# Mutating a minibinder against a heavy-metal-associated domain protein

The target is a heavy-metal-associated domain-containing protein from Flavobacteriaceae.

Target sequence: MKAIAKIGNLISNNDKLMILRNLGRIMDIRVIDLEVDTGKLIFLYYSPIALEQVKQELWRIGYPIRHFKFLSTLCPNLQDDSSTETAFA

Starting binder: NDDEENELFFKKFFKYYTKSDSKYIRKKAKKLKKAYKKNKDDEDANFELHLAANYIIEYYKIISGKKPADEEYVKLIEKRIDEKLKKLLQ

Here is the predicted structure of the unmutated complex.
Amino acid sequence: MKAIAKIGNLISNNDKLMILRNLGRIMDIRVIDLEVDTGKLIFLYYSPIALEQVKQELWRIGYPIRHFKFLSTLCPNLQDDSSTETAFA
Amino acid sequence: NDDEENELFFKKFFKYYTKSDSKYIRKKAKKLKKAYKKNKDDEDANFELHLAANYIIEYYKIISGKKPADEEYVKLIEKRIDEKLKKLLQ
Repeated sequence: MKAIAKIGNLISNNDKLMILRNLGRIMDIRVIDLEVDTGKLIFLYYSPIALEQVKQELWRIGYPIRHFKFLSTLCPNLQDDSSTETAFA
Repeated sequence: NDDEENELFFKKFFKYYTKSDSKYIRKKAKKLKKAYKKNKDDEDANFELHLAANYIIEYYKIISGKKPADEEYVKLIEKRIDEKLKKLLQ
């Protein structure tokens, strides 16, 4: 699943580095992009637990999610991409 | 338009999951529909509504054989569904 989150307090590259370091500890996510200018975090998540961990960690380090949406409007029960399965390295 | 995409997601989600062959999924999806109607204008609740929907989807993937899971993980998913729905319906 792919998501976009609008991140509060993201105004500098130092904020971006802090966010990326802390999110790098979460299993089952992959950060695609973090845009300082727009405050947008674009990421893949492979379980709802990982999605919840992203919210909790960002809140804990002072960069709360203000808005959230899916990039994809696909119904998850339909033609699922095999890359969204439980394939762990 | 972000709000229209979120409304479309939930429209499709409810159309599908409230008519699921699983009694468990039907019941939880109907509760989420009530929670959605109560909270859809609250931006803080938007993320929690998506989380609850994603936990129901995870349960669907497990029972349909698309995602392997042990019993401990299934119990965790069921617990998270109930917790999210209870909080959203308060």

None of these binders has been made or tested, so every structure and binding effect is a prediction.

Design 1. The first mutation is N to E at position 46, in the binder's third helix, where N46 hydrogen-bonds to the backbone of target F68. Built from the starting binder, our initial running best, the variant is predicted to bind neither more nor less strongly. E46 bonds to target H67 instead, so one polar contact may simply replace another. The starting binder stays.

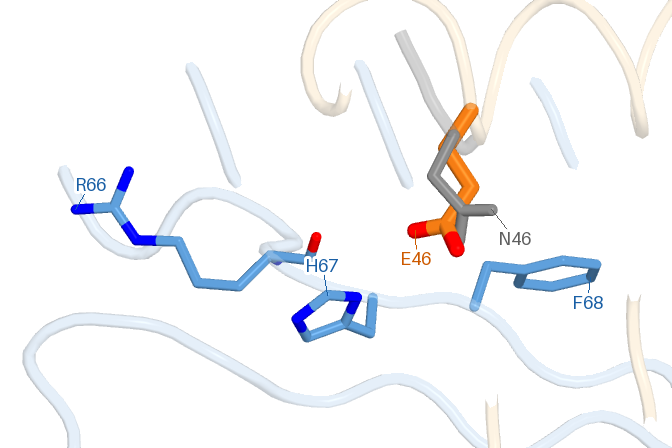
N to E at position 46, with the old side chain in gray, the new one in orange and target R66, H67 and F68 in blue. Dashes in these pictures mark polar contacts in a single prediction; some don't hold up in repeat predictions, and the text doesn't count them.

Design 2. Next is D to Q at position 2, in the first helix. D2 rests against target K69 and forms a salt bridge with it. The mutation leaves the computed stability of the complex about the same and is not kept. Q2 still lies against K69, which suggests that a neutral polar residue can serve here without the salt bridge.

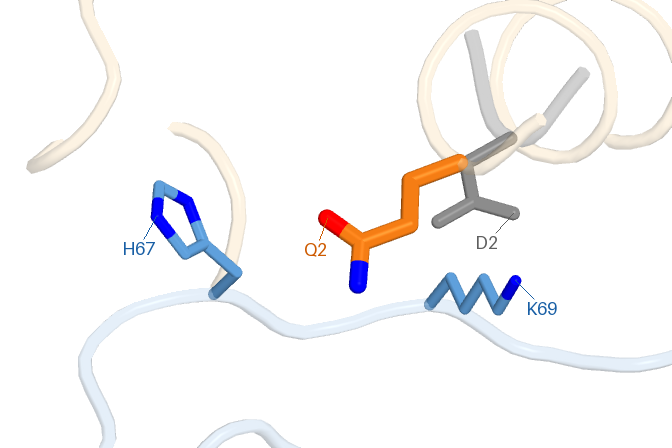
D to Q at position 2, with target H67 and K69.

Design 3. This design pairs Y to H at position 16 with R to I at position 80. Y16, in the first helix, contacts target C75 and N77 and hydrogen-bonds to the latter. R80, in the fourth, forms a salt bridge with target E52. Binding is expected to be on par with the running best, which stays. H16 only grazes target P76, and I80 has no lasting contact. The binder repositions, with its Y55 now packing against E52, which may offset the losses.

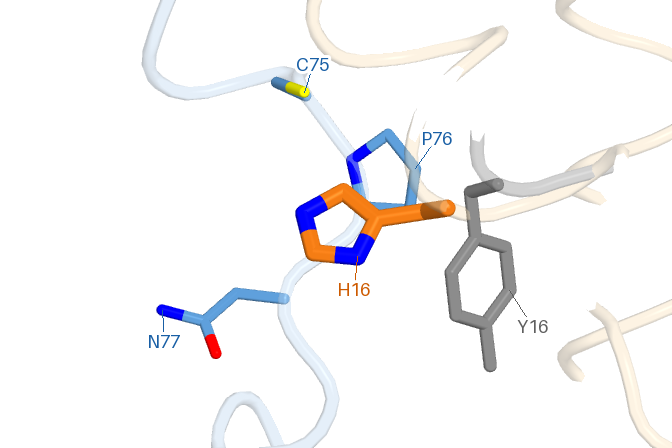
Y to H at position 16, with target C75, P76 and N77.

Design 4. The mutations are D to K at position 21, in a loop, and S to T at position 64, in the third helix. Neither old residue touches the target consistently. This binder is predicted to outperform the running best and replaces it, carrying both mutations forward. The new residues also lack steady contacts, but the binder shifts and its I57 meets target C75. The effect is presumably indirect, and neither mutation can be credited alone.

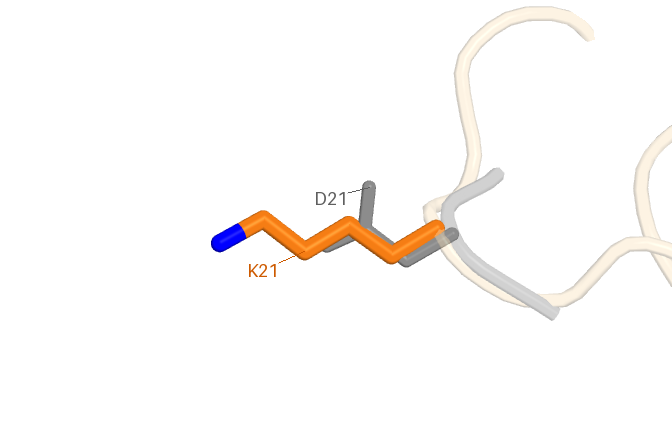
D to K at position 21, with no target residue near enough to draw.

Design 5. We turn to K to S at position 12, where the first helix's K12 brushes target L78. Modelled in complex, the variant seems no different as a binder and is set aside. The binder settles differently, with S12 skimming target L74 and C75 and binder N54 resting on target F70. Position 12 is probably too peripheral to contribute much.

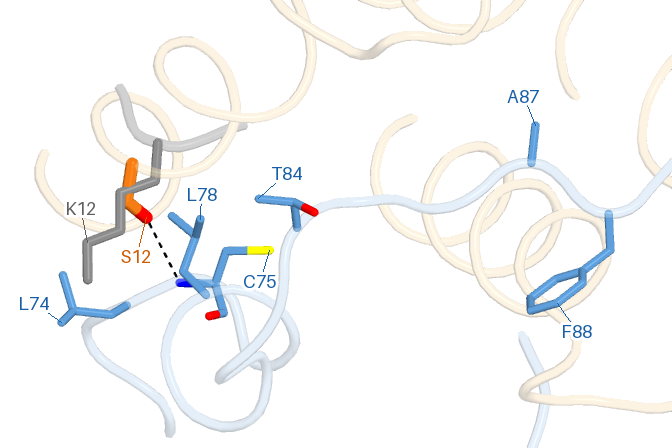
K to S at position 12, with target residues including L74, C75 and L78.

Design 6. The mutation is F to W at position 9, in the first helix. In the running best, F9 lies against target L74. The variant is predicted to be the stronger binder and becomes the running best. The binder moves on the target, and W9 packs against target F70. Hydrophobic contact with that ring may help, though F9 also reached it in the starting binder, so the contacts are only a partial explanation.

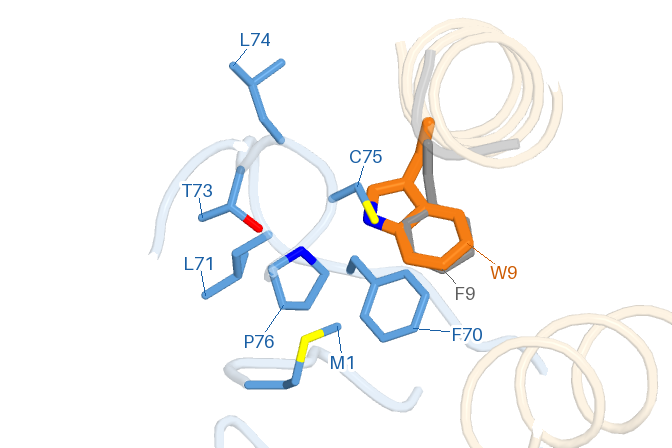
F to W at position 9, with target residues including F70 and L74.

Design 7. Here we try F to Y at position 47. From the third helix, F47 nestles among target L51, K55, I65 and F68. The mutation destabilizes the modelled complex and is dropped. Y47 keeps those neighbors and adds a hydrogen bond to the backbone of target L51, while the binder's own L51 loses contact with target P48. A hydroxyl in this largely nonpolar pocket may cost more, through lost hydration or disturbed packing, than its bond repays.

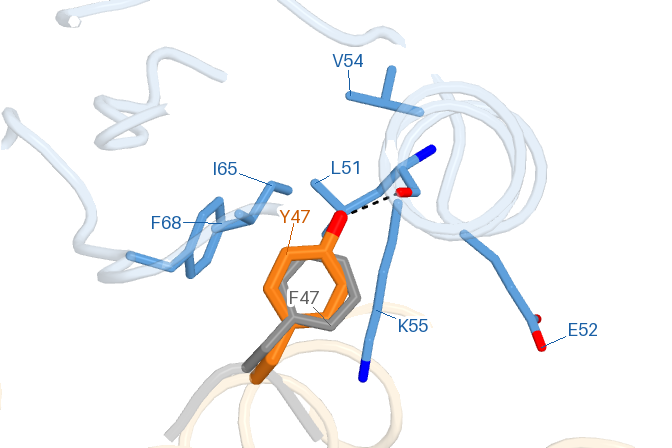
F to Y at position 47, with target residues including L51, K55, I65 and F68.

Design 8. The third helix receives E to I at position 43 and E to S at position 58. E43 lies against target H67 and hydrogen-bonds to it, while E58 rests on target P48. Binding is expected to be much weaker than for the running best, so neither is kept. I43 only brushes target R66, S58 still meets P48, and the binder shifts. Losing the acidic group near H67 could contribute, but the two effects cannot be separated.

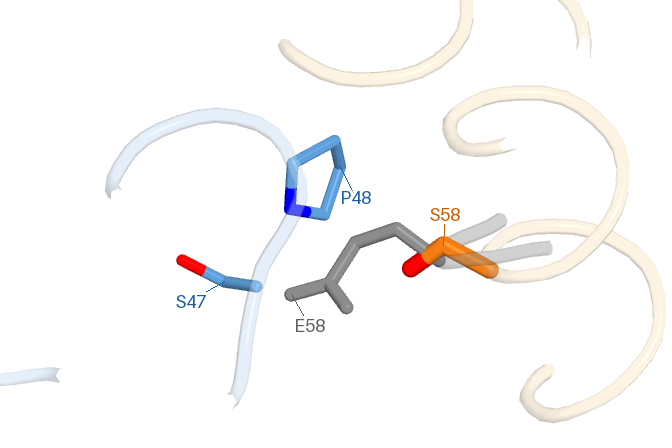
E to S at position 58, with target S47 and P48.

Design 9. This design combines H to N at position 50 with Y to H at position 60, both in the third helix. H50 packs against target F68 and F70, and Y60 against target E85. The binder is predicted to underperform the running best, which stays. N50 retains only F70, and H60 makes no stable contact. An amide plausibly covers the target's aromatic pair less well than a ring does, although this design cannot apportion the loss.

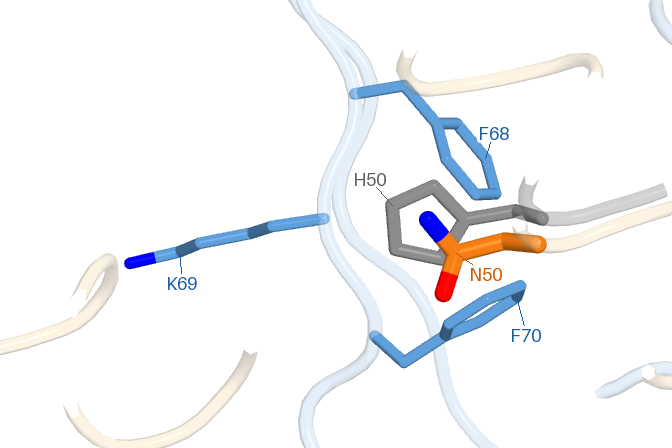
H to N at position 50, with target F68, K69 and F70.

Design 10. The mutation is E to G at position 43, removing the side chain that touches and hydrogen-bonds to target H67. In the model, the variant appears to be a weaker binder and is discarded. G43 has no persistent contact. An acidic residue may suit the neighborhood of target R66 and H67, and glycine's flexibility may also loosen the helix.

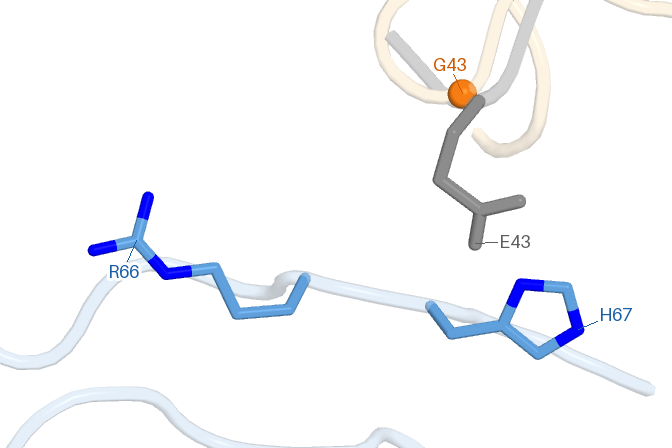
E to G at position 43, with target R66 and H67.

Design 11. Now comes W to L at position 9, where W9 rests on target F70. The variant is predicted to be neither stronger nor weaker than the running best, so W9 stays. L9 also packs against F70, and binder D2, H50 and Y55 gain contacts with target H67, K69 and E52, respectively. A hydrophobic side chain that reaches F70 seems sufficient, without tryptophan's bulk.

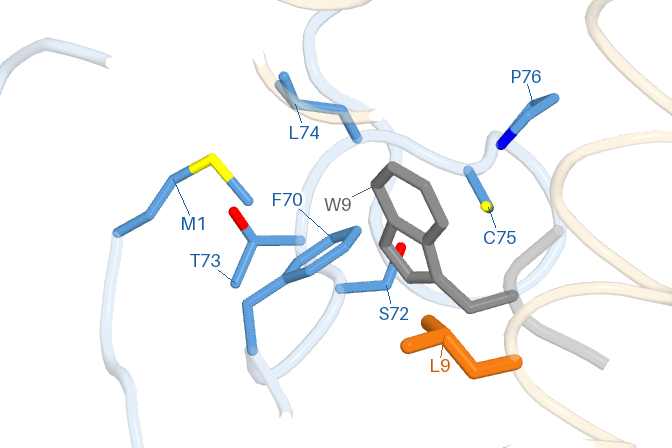
W to L at position 9, with target residues including F70 and L74.

Design 12. The mutation is K to F at position 84, in the fourth helix, where K84 forms a salt bridge with target E52. It lowers the predicted stability of the complex and is not kept. F84 lies against E52 but cannot balance its charge, a likely reason for the loss. Binder Y55 gains packing on E52, but the salt bridge from binder E48 to target K55 disappears, as do contacts with target I65 and P48.

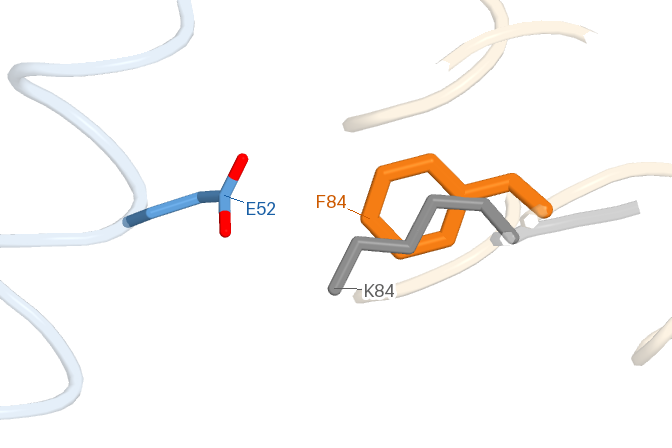
K to F at position 84, with target E52.

Design 13. We try D to L at position 2, replacing the residue that touches target K69 and pairs with its charge. Binding is expected to be weaker than for the running best, so D2 stays. L2 still touches K69 without a salt bridge, and binder F47 loses target I65. Since glutamine was tolerated without that bridge, the cost may lie in placing a nonpolar group beside a charged one.

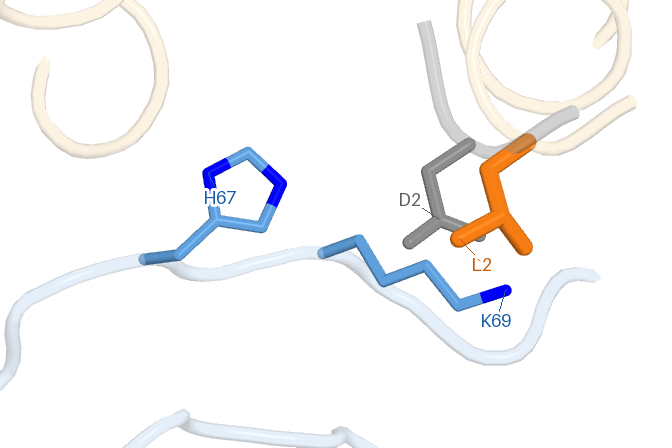
D to L at position 2, with target H67 and K69.

Design 14. The mutations are E to Y at position 43 and Y to N at position 73. E43 contacts and hydrogen-bonds to target H67, while Y73, in the fourth helix, skims target S47 and I49. This binder is predicted to fall far short of the running best and is dropped. Y43 touches H67 without the hydrogen bond, N73 just reaches I49, and binder N54 loses its packing on target Y45. The result fits a preference for an acid at position 43, but losing Y73 may matter too.

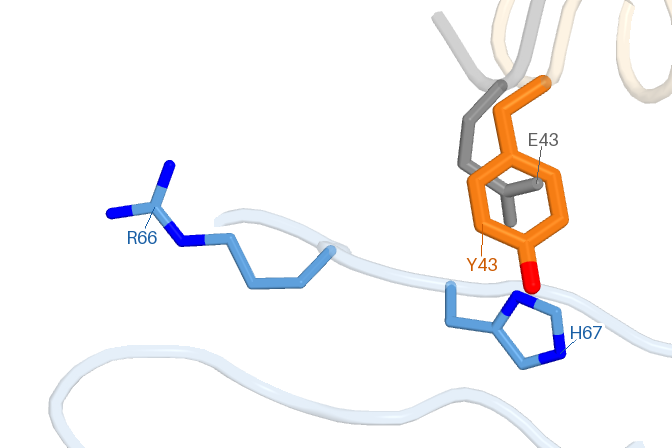
E to Y at position 43, with target R66 and H67.

Design 15. Next is N to A at position 54, in the third helix. N54 hydrogen-bonds to target Y45 and packs against it and target F70. Modelled in complex, the variant appears to be a much stronger binder and becomes the running best. A54 keeps only the packing on Y45, while binder D2 gains contact with target H67, binder D3 hydrogen-bonds to H67, and binder H50 reaches target K69. A small, nonpolar, helix-favoring residue probably fits this aromatic surface better than an amide and may let the helix sit closer.

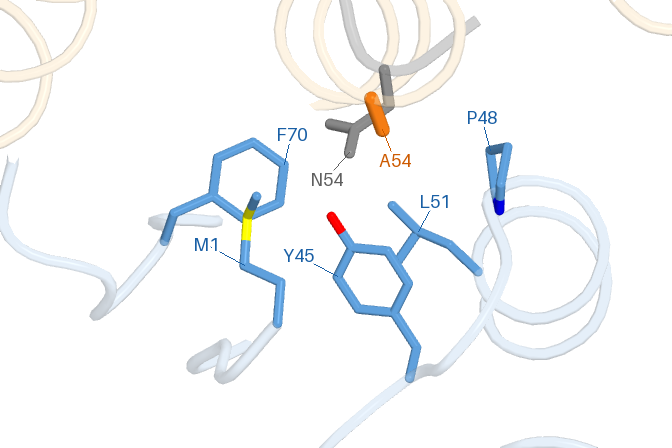
N to A at position 54, with target residues including Y45, P48, L51 and F70.

Design 16. We now make Y to H at position 60 alone. In the running best, Y60 only brushes target D80, S82 and E85. The variant is predicted to bind about equally well and is not adopted. H60 just grazes D80, so the position seems marginal. This hints that position 50 caused the loss in design 9, although the rest of the binder has since changed.

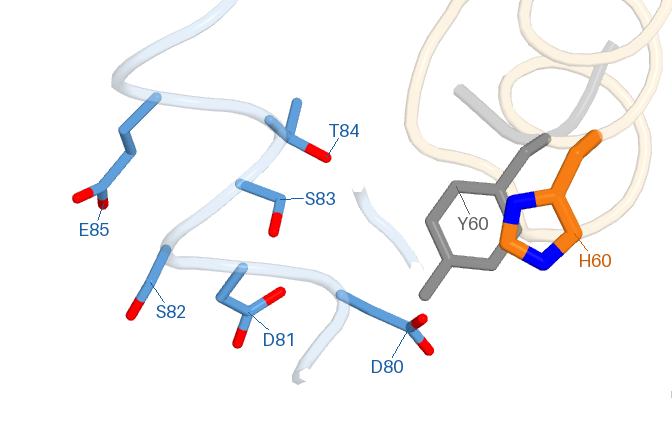
Y to H at position 60, with target residues including D80, S82 and E85.

Design 17. The mutation is E to D at position 43, shortening the side chain that hydrogen-bonds to target H67. It leaves the modelled complex about as stable as before, and E43 stays. D43 has no steady contact, so that bond appears dispensable here. The retained negative charge may be what counts, or the new bond from binder D3 to H67 may compensate.

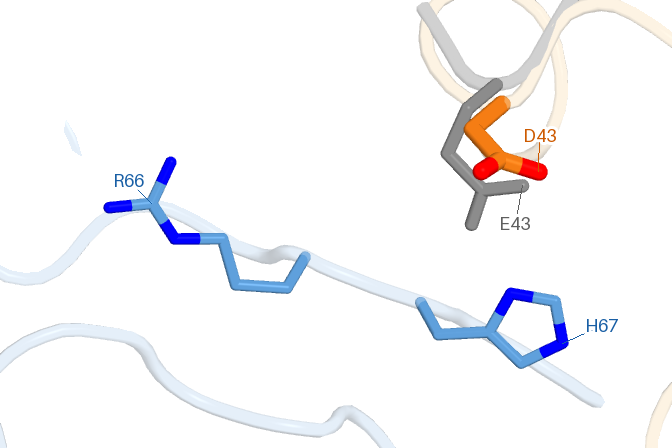
E to D at position 43, with target R66 and H67.

Design 18. The mutation is Y to R at position 60, where Y60 lightly touches target D80, S82 and E85. Binding is expected to match the running best, which stays. R60 skims target D81, S82 and T86, and binder D2 loses contact with target H67. Despite the nearby acids, no salt bridge forms, perhaps because this end of the target is flexible.

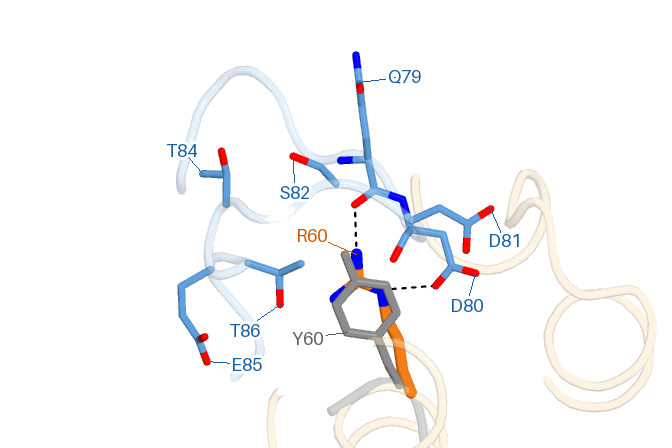
Y to R at position 60, with target residues including D80, D81, S82 and T86.

The best binder overall is design 15, predicted to bind far better than the starting binder. It carries F to W at position 9, D to K at position 21, N to A at position 54 and S to T at position 64.

Final sequence: NDDEENELWFKKFFKYYTKSKSKYIRKKAKKLKKAYKKNKDDEDANFELHLAAAYIIEYYKIITGKKPADEEYVKLIEKRIDEKLKKLLQ

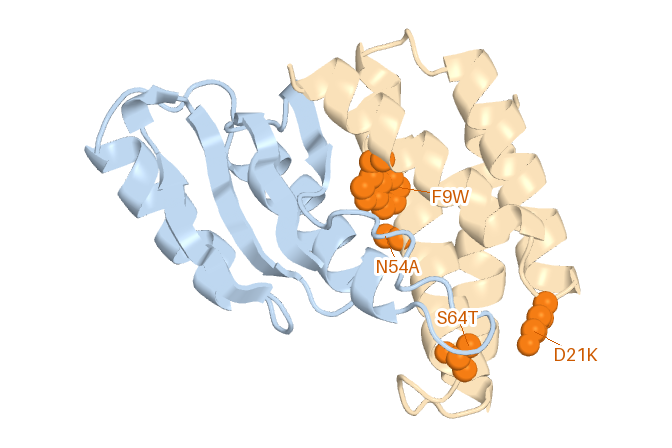
The final complex, with the target in pale blue, the binder in pale orange and the side chains that differ from the start as orange spheres.

The predictions favor a binder whose third helix covers the target's nonpolar surface. They favor phenylalanine at position 47, among target L51, I65 and F68, and alanine at position 54, against target Y45. Histidine at position 50 appears to suit target F68 and F70, though it was never changed alone. Position 9 adds hydrophobic contact with F70 through either tryptophan or leucine. Binder L51 and Y55, never mutated, cover the area around target P48.

Around that core, the models favor polar and charged partners: aspartate or glutamine at position 2 beside target K69, an acid at position 43 near target H67, and lysine at position 84 opposite target E52. Positions 12 and 60 tolerate the changes tried singly. The predictions argue against a hydroxyl at position 47, an amide at position 54, glycine at position 43, and hydrophobic replacements at positions 2 and 84. On this target, a side chain's fit to its surroundings appears to matter more than an extra hydrogen bond.